Target, a thioredoxin domain protein from Chthoniobacter flavus: MTCRRFYTHEVSIKGGGMIPQITAAQFAEQVTASKIPVLVDFFSDHCHFCQELLPVLADVATEQTESLRIFKFDAGAEPEFAARFGIRAVPNLVLFQNGGPVGQRSGFSPKRDLLAWIGSALRPSIAVR

Starting antibody Fv: VH: EVQLVESGGGLVQPGGSLRLSCAASGFTFSNYFMSWVRQAPGKGLEWVATIIVYNGNTYYLDSVKGRFTISRDSSKNTLYLQMNSLRAEDTAVYYCAPWYAGTFDYWGQGTLVTVSS VL: DIQMTQSPSSLSASVGDRVTITCKASQNIEGFLAWYQQKPGKAPKTLIYLASYLQTGVPSRFSGSGSGTDFTLTISSLQPEDFATYFCLQHMSYPYTFGQGTKVEIK

Structure prediction before any mutation:
């Protein structure tokens, strides 16, 4: 695998680059270690509603630039990793905060429902006890 | 403000060809599935074809497969429909209809295609 | 292909009436249904998407309900500008298919 455009630097999104894709190898750095919440869109190549969801996620990412990171993950390419999160159908959204899953949502949802769900699932930052 | 301007309709003989264009502005083109929906005079609506702008995937009504080609030029925010081997039943107003998240958000005013000898 | 059957094909109603239009799918489409309004000589416009969500700018007298195979568009108090033809659309799978339309006419 040659250089990944989005991996370590700001990535120009043109055409098919609306939502950056990550692999299992990148997950610890990009999701688990993230200082802000991360939404991961688990998809597969043959999934019609995964394709419908992607533009909605692009709009959410644009509106939430400083408060949320959004990645997509090919569950068809790495099914054993996806299975750790109970992924049985796609699209499947898992929201991570402070390195752990804090919410999960299956199926297509419009932007208003996604924003409401994200807002309700996220918790205020918790200082070290 | 969203604007959609269809053009390229007209009168053509059976077996002929036309190319429809739809110039779009006022929305993020790459966030949409771009579609053609047609309406025969005095009849209902019929979906014809869709192109997913961000990946180029295309889908067609079975009766137009092999005759019609949907395409886009993202640098010009323009949708096309190349129509070949036209038949009388293709006679309709053709609407450019951007699709987002469960509906055709916008519709052009349509361009009339008449296929008649 | 999924067939969409609207009822009634036409109706006559007065301003202020409650109007109900139904759409039945030939197989389960979950909530993947939209409603459109079309006036003569004009392009359609969205009223309702995903069965029950009101499109921006559409008056609250319009509502949608249903899931699975049976769907309803309701106009709670018909206004003069609501005399039009109404279409449902399923987008569960390609080809996307419209109902045949319901014409709402002034009585």
């Amino acid at each position: 695998m040659t250089c990944r455009r989005f991996y370590t630097h700001e990535v120009s999104i043109k055409g098919g680059g609306m939502i950056p894709q990550i692999t299992a190898a990148q997950f610890a750095e990009q999701v688990t270690a993230s200082k802000i919440p991360v939404l991961v869109d688990f998809f597969s190549d043959h999934c019609h509603f995964c394709q419908e969801l992607l533009p909605v996620l692009a709009d959410v990412a644009t509106e939430q630039t400083e408060s949320l990171r959004i990645f997509k993950f090919d569950a068809g390419a790495e099914p054993e990793f996806a299975a750790r999160f109970g992924i049985r159908a796609v699209p499947n959204l898992v929201l991570f905060q402070n390195g752990g899953p804090v919410g999960q949502r299956s199926g297509f949802s419009p932007k208003r429902d996604l924003l409401a769900w994200i807002g309700s699932a996220l918790r205020p930052s918790i200082a070290v006890r | 403000e969203v604007q959609l301007v269809e053009s390229g309709g007209g009168l053509v003989q059976p077996g002929g060809s036309l190319r429809l264009s739809c110039a779009a502005s006022g929305f993020t083109f790459s966030n949409y599935f771009m579609s053609w929906v047609r309406q025969a005079p005095g009849k209902g609506l019929e979906w014809v074809a869709t192109i997913i702008v961000y990946n180029g995937n295309t889908y067609y009504l079975d009766s137009v497969k092999g005759r019609f080609t949907i395409s886009r030029d993202s640098s010009k925010n323009t949708l096309y429909l190349q129509m070949n081997s036209l038949r009388a039943e293709d006679t309709a107003v053709y609407y450019c209809a951007p699709w987002y998240a469960g509906t055709f958000d916008y519709w052009g005013q349509g361009t009339l295609v008449t296929v008649s000898s | 292909d999924i067939q969409m059957t609207q009822s009634p094909s036409s109706l006559s109603a007065s301003v202020g009436d409650r109007v109900t239009i139904t759409c039945k799918a030939s197989q389960n489409i979950e909530g993947f249904l939209a409603w459109y309004q079309q006036k003569p000589g004009k392009a359609p416009k969205t009223l309702i998407y995903l069965a029950s969500y009101l499109q921006t700018g559409v008056p609250s007298r319009f509502s949608g309900s249903g899931s699975g195979t049976d769907f309803t568009l309701t106009i709670s108090s018909l206004q003069p500008e609501d005399f039009a033809t109404y279409f449902c659309l399923q987008h569960m799978s390609y080809p996307y298919t419209f109902g045949q339309g319901t014409k709402v006419e002034i009585k």

The site was a mostly helical surface running from H48 to D59, plus M18 and the stretch from F108 to D113. Antibody residues carry H: (heavy) or L: (light) and are numbered sequentially along each chain; target residues have no prefix. All structures and outcomes here are computed predictions, with no experiment behind them. Each mutant was made from the best design so far, the parent, and compared with it.

## Mutant 1: H:Y100 and L:L50

Predicted binding after H:Y100->L + L:L50->Y was much weaker. H:Y100, in CDR-H3, had rested against P55, V56 and D59 and hydrogen-bonded to D59, a bond leucine cannot make. L:L50, in CDR-L2, had lain against F108 and P110, where tyrosine may be too bulky. The mutant had no reliable pose, and either mutation could have been responsible.

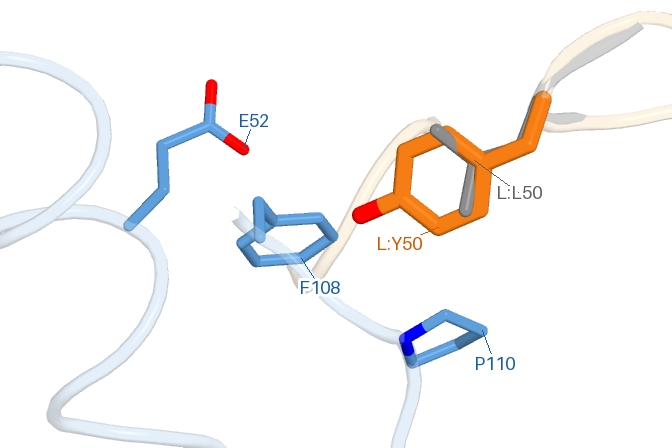
L:L50->Y overlaid on the parent's pose near E52, F108 and P110, with the old side chain gray, the new one orange and target residues blue. In every panel, a dashed line is a polar contact in that particular model; a bond that most other predictions lack is treated as absent in the text.

## Mutant 2: H:N55

With H:N55->P, modelled binding worsened sharply. This CDR-H2 asparagine had hydrogen-bonded to Q51. Proline lacks the amide and restricts the backbone, either of which might explain why no convincing complex emerged.

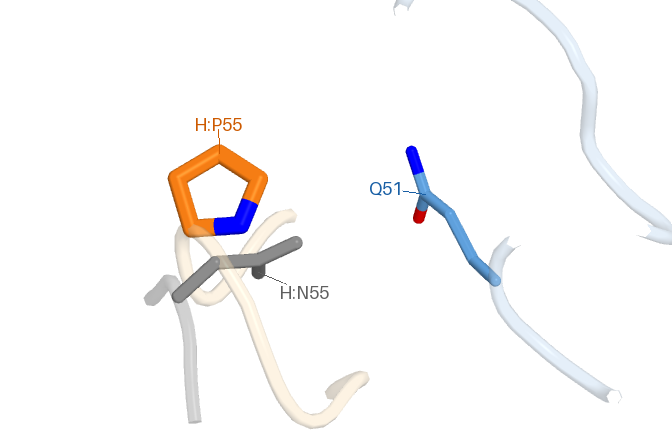
H:N55->P beside Q51.

## Mutant 3: H:Y54 and L:Y96

The mutant H:Y54->N + L:Y96->T was classed as strongly affinity-reducing in the prediction. H:Y54 had covered M18, L54 and P55 and bonded to the Q51 backbone. L:Y96, in CDR-L3, had leaned on H48 and hydrogen-bonded to H48 and E52. Small polar replacements probably lacked the reach and surface of the rings, but the pose was too uncertain to check.

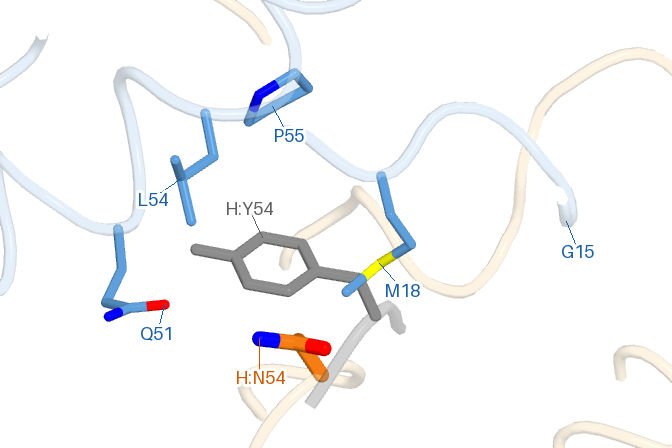
H:Y54->N with G15, M18, Q51, L54 and P55.

## Mutant 4: L:M92

Binding after L:M92->L was predicted to be far weaker. The CDR-L3 methionine had sat against F49. Leucine is also hydrophobic, but its branched shape may fit that ring less well than a flexible, straight chain. No dependable pose was available to account for so large a drop.

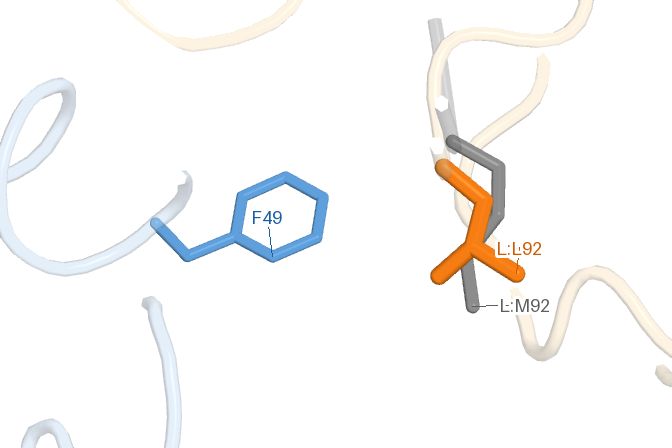
L:M92->L next to F49.

## Mutant 5: H:Y54

For H:Y54->L alone, computed binding fell steeply, and the complex could not be placed with confidence. Leucine kept hydrophobic character for the M18, L54 and P55 patch but gave up the flat ring and the hydroxyl. This suggested that hydrophobicity alone was insufficient here.

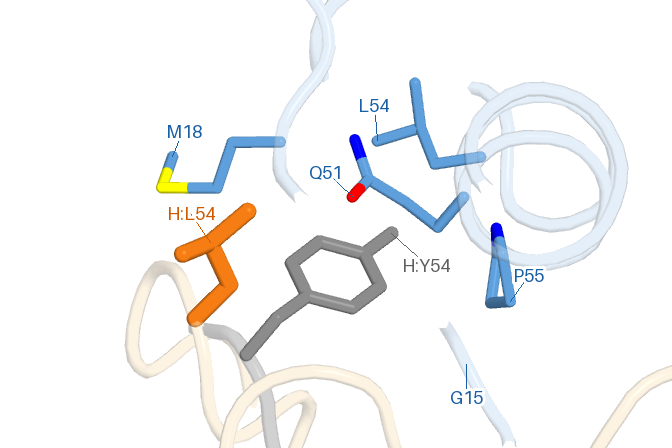
H:Y54->L among G15, M18, Q51, L54 and P55.

## Mutant 6: H:N55 and L:Y53

The prediction put H:N55->A + L:Y53->F down as strongly affinity-reducing. Alanine removed the amide that had bonded to Q51. In CDR-L2, L:Y53 had contacted P110 and D113, and phenylalanine kept its ring but lacked the hydroxyl for hydrogen bonding to D113. No trustworthy pose resulted, and the two effects could not be separated.

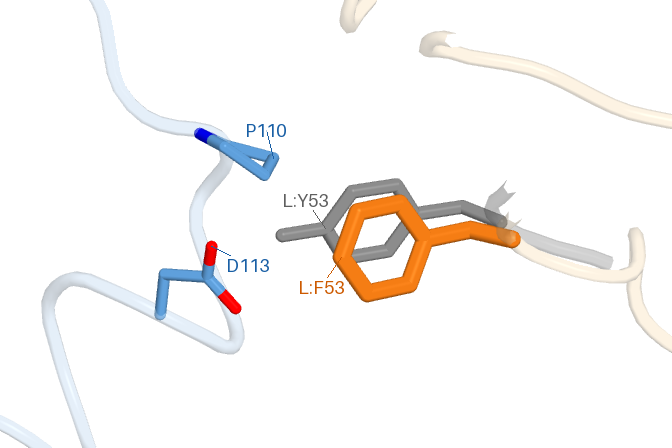
L:Y53->F overlaid on the parent's pose, with P110 and D113.

## Mutant 7: L:Y94 and L:Y96

Expected binding after L:Y94->S + L:Y96->N was much weaker. Both CDR-L3 tyrosines had pressed against H48, with L:Y96 also bonding to H48 and E52. Shortening both probably left the histidine uncovered, although the model settled on no clear arrangement.

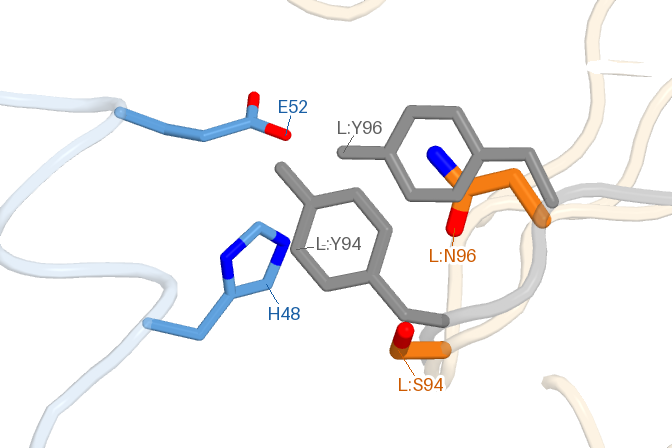
L:Y96->N + L:Y94->S overlaid on the parent's pose near H48 and E52.

## Mutant 8: H:Y59 and H:A101

With H:Y59->E + H:A101->S, predicted binding improved, and this mutant became the parent. H:Y59, in CDR-H2, had hydrogen-bonded to Q51, whereas the glutamate made no lasting contact with the target. H:A101, in CDR-H3, had only grazed E52, V56 and F108; serine did the same and also brushed P110. Elsewhere, H:N31 gained contact with P55. These small shifts did not clearly explain the gain, and neither mutation was tried alone.

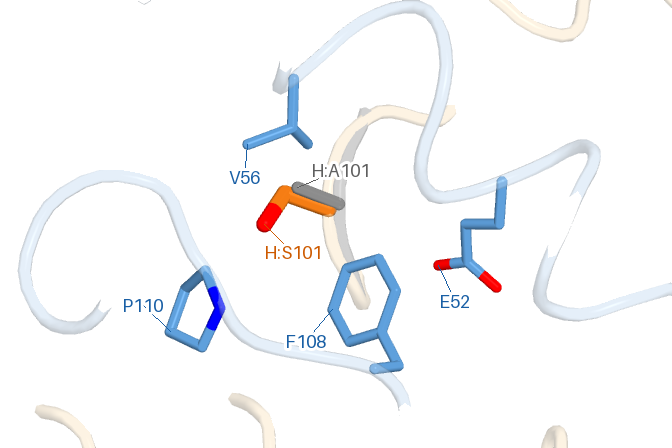
H:A101->S with E52, V56, F108 and P110.

## Mutant 9: H:F33 and H:N55

H:F33->R + H:N55->G came out as strongly affinity-reducing in the model. H:F33, in CDR-H1, had lain across Q51 and E52. Arginine might in principle pair with E52, but it replaced a flat ring with a charge that is costly to bury, while glycine removed the amide that bonded to Q51. The pose was unresolved, as was each mutation's share of the loss.

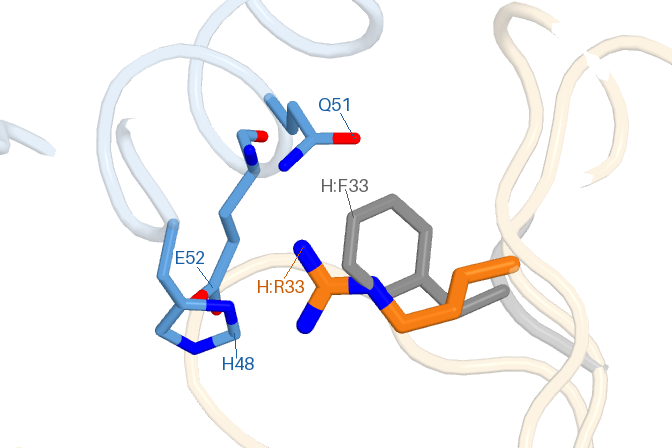
H:F33->R overlaid on the parent's pose, with H48, Q51 and E52.

## Mutant 10: L:L50

Predicted binding after L:L50->F was weaker. Phenylalanine met F108 and P110 just as leucine had, so the contacts offered no explanation. Together with the tyrosine in mutant 1, it hinted that this pocket suited a compact aliphatic side chain better than a ring.

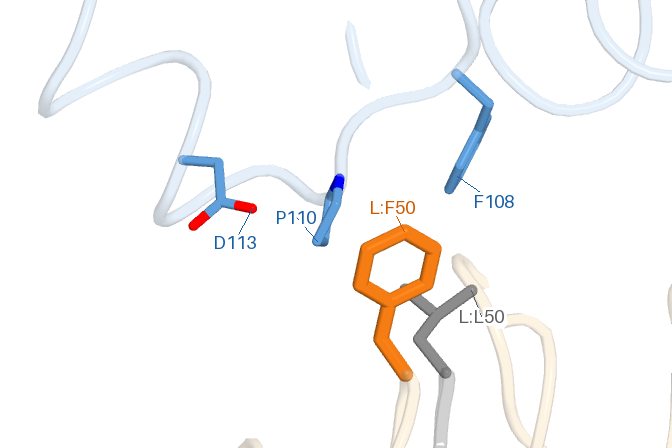
L:L50->F near F108, P110 and D113.

## Mutant 11: H:N31

For H:N31->R, modelled binding improved, and the mutation was carried into the new parent. The CDR-H1 asparagine had touched P55 and hydrogen-bonded to D59. Arginine lay along M18, P55 and A58, formed a salt bridge with D59 and hydrogen-bonded to T62. It probably helped in both ways, with its long stem covering nonpolar surface and its charged tip meeting polar partners.

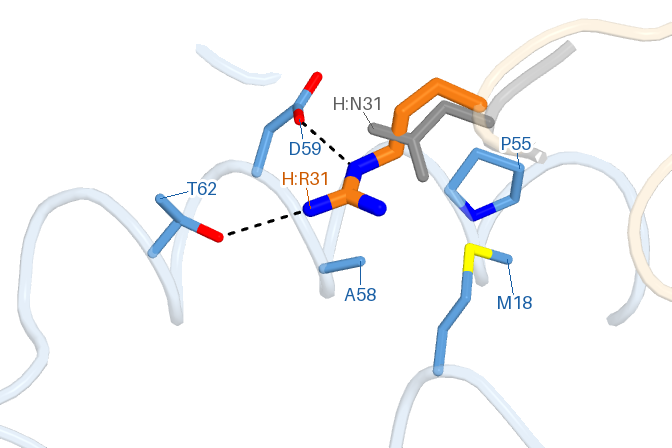
H:N31->R with M18, P55, A58, D59 and T62.

## Mutant 12: H:N55

The computed classification of H:N55->Y was strongly affinity-reducing. Tyrosine gave up the Q51 bond, instead contacting G17 and L54 and bonding to K72. Its neighbour H:Y54 picked up G17 but lost L54, P55 and the Q51 backbone bond, while L:Y96 regained a bond to E52. The new contacts apparently did not make up for dislodging H:Y54 and letting go of Q51.

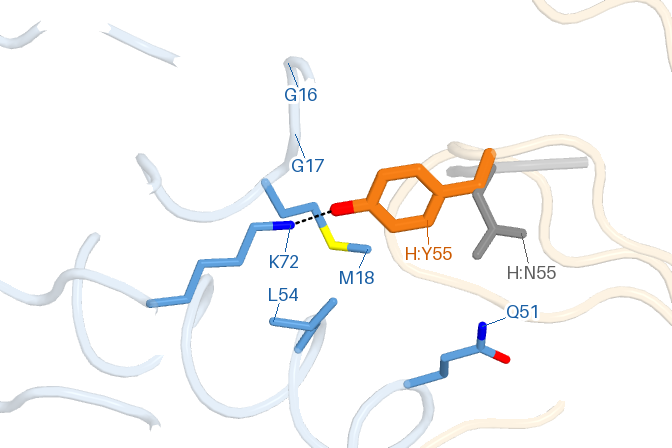
H:N55->Y with G16, G17, M18, Q51, L54 and K72.

## Mutant 13: H:R31 and L:F32

Binding after H:R31->G + L:F32->L was computed to be far weaker, with no credible pose. Glycine removed the whole side chain that had spanned M18 to the D59 and T62 pair. L:F32, in CDR-L1, had nestled against F49 and F108, and leucine offered those rings less surface. Both losses plausibly contributed.

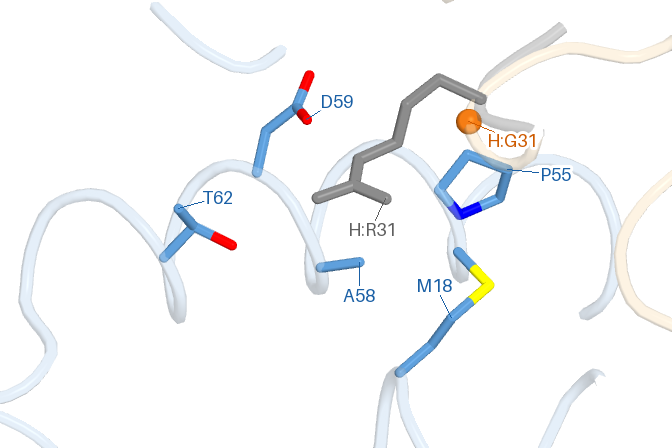
H:R31->G with M18, P55, A58, D59 and T62.

## Mutant 14: H:N55

When H:N55->P was made in the current parent, predicted binding worsened greatly. This time there was a pose to inspect, in which proline only skimmed S12 and Q51. H:R31 and H:Y54 both came off P55, and H:Y54 lost its Q51 backbone bond, though L:Y96 bonded to E52. As with tyrosine, replacing the asparagine seemed to unsettle its neighbours too.

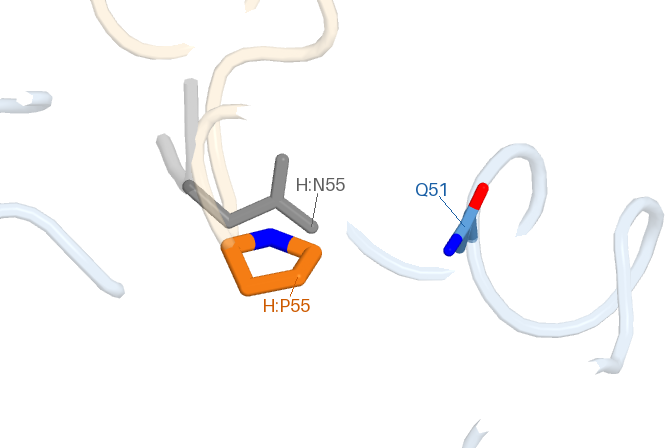
H:N55->P near Q51, with the parent overlaid on the mutant's pose.

## Mutant 15: H:R31

H:R31->M was predicted to be affinity-reducing. Methionine touched P55 and D59 but lost the salt bridge, the T62 bond and the contacts with M18 and A58. A long neutral side chain thus seemed a poor substitute, pointing to a role for arginine's charged tip.

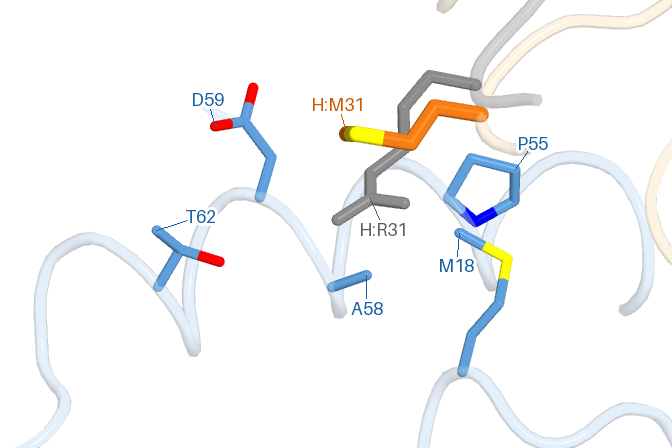
H:R31->M with M18, P55, A58, D59 and T62.

## Mutant 16: H:I52

Modelled binding after H:I52->L was much weaker. Leucine still contacted Q51 from CDR-H2, but H:N55 and H:N57 lost their hydrogen bonds to it. The H:G102 backbone also lost its bond to E52, while L:Y96 gained one. Moving the branch point by one carbon may have disturbed the packing that held these groups in place.

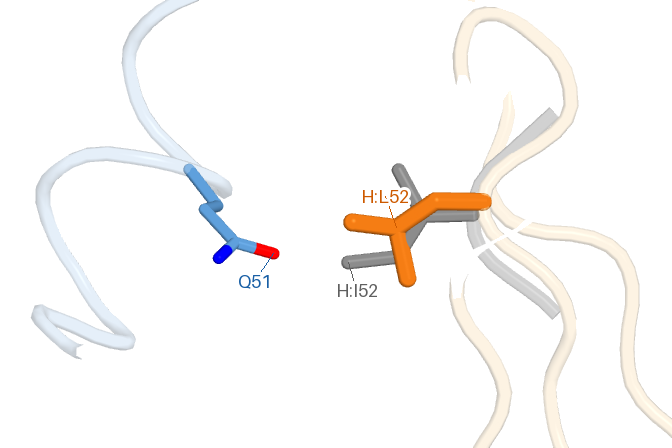
H:I52->L beside Q51.

## The resulting design

The best design was mutant 11, carrying H:N31->R + H:Y59->E + H:A101->S. It was predicted to bind far better than the starting Fv, with a confidently modelled interface.

Final sequence: VH: EVQLVESGGGLVQPGGSLRLSCAASGFTFSRYFMSWVRQAPGKGLEWVATIIVYNGNTEYLDSVKGRFTISRDSSKNTLYLQMNSLRAEDTAVYYCAPWYSGTFDYWGQGTLVTVSS VL: DIQMTQSPSSLSASVGDRVTITCKASQNIEGFLAWYQQKPGKAPKTLIYLASYLQTGVPSRFSGSGSGTDFTLTISSLQPEDFATYFCLQHMSYPYTFGQGTKVEIK

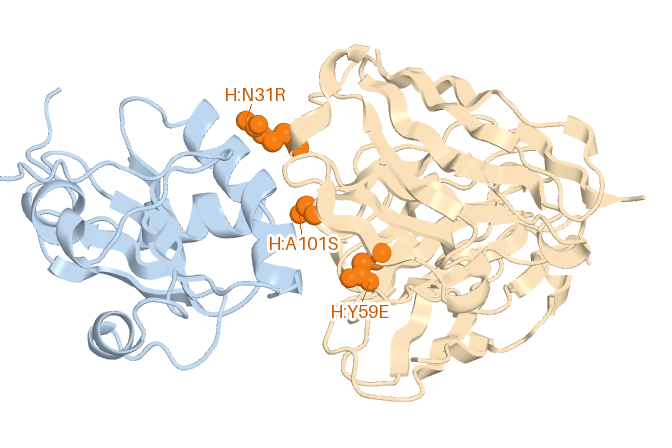
The final complex, with the target pale blue, the binder pale orange and the side chains that differ from the start as orange spheres.

The predictions favored a close fit around Q51: isoleucine at H:52, amides at H:55 and H:57, and tyrosine at H:54 covering M18, L54 and P55. They also favored a long, positive side chain at H:31 reaching D59 and T62. On the light chain, they preferred methionine at L:92 against F49 and leucine at L:50 against F108 and P110.

The best model also kept aromatics at H:33 and H:99 by E52, H:100 by P55, V56 and D59, L:32 by F49 and F108, L:53 by D113, and L:94 and L:96 around H48. These were changed only in pairs or not at all, so their individual importance remained uncertain. Only H:59 and H:101, changed together, joined H:31 in accepting new residues.

The predictions argued against replacing H:N55, shrinking interface rings, putting a ring at L:50, or assuming that leucine can safely stand in for isoleucine or methionine.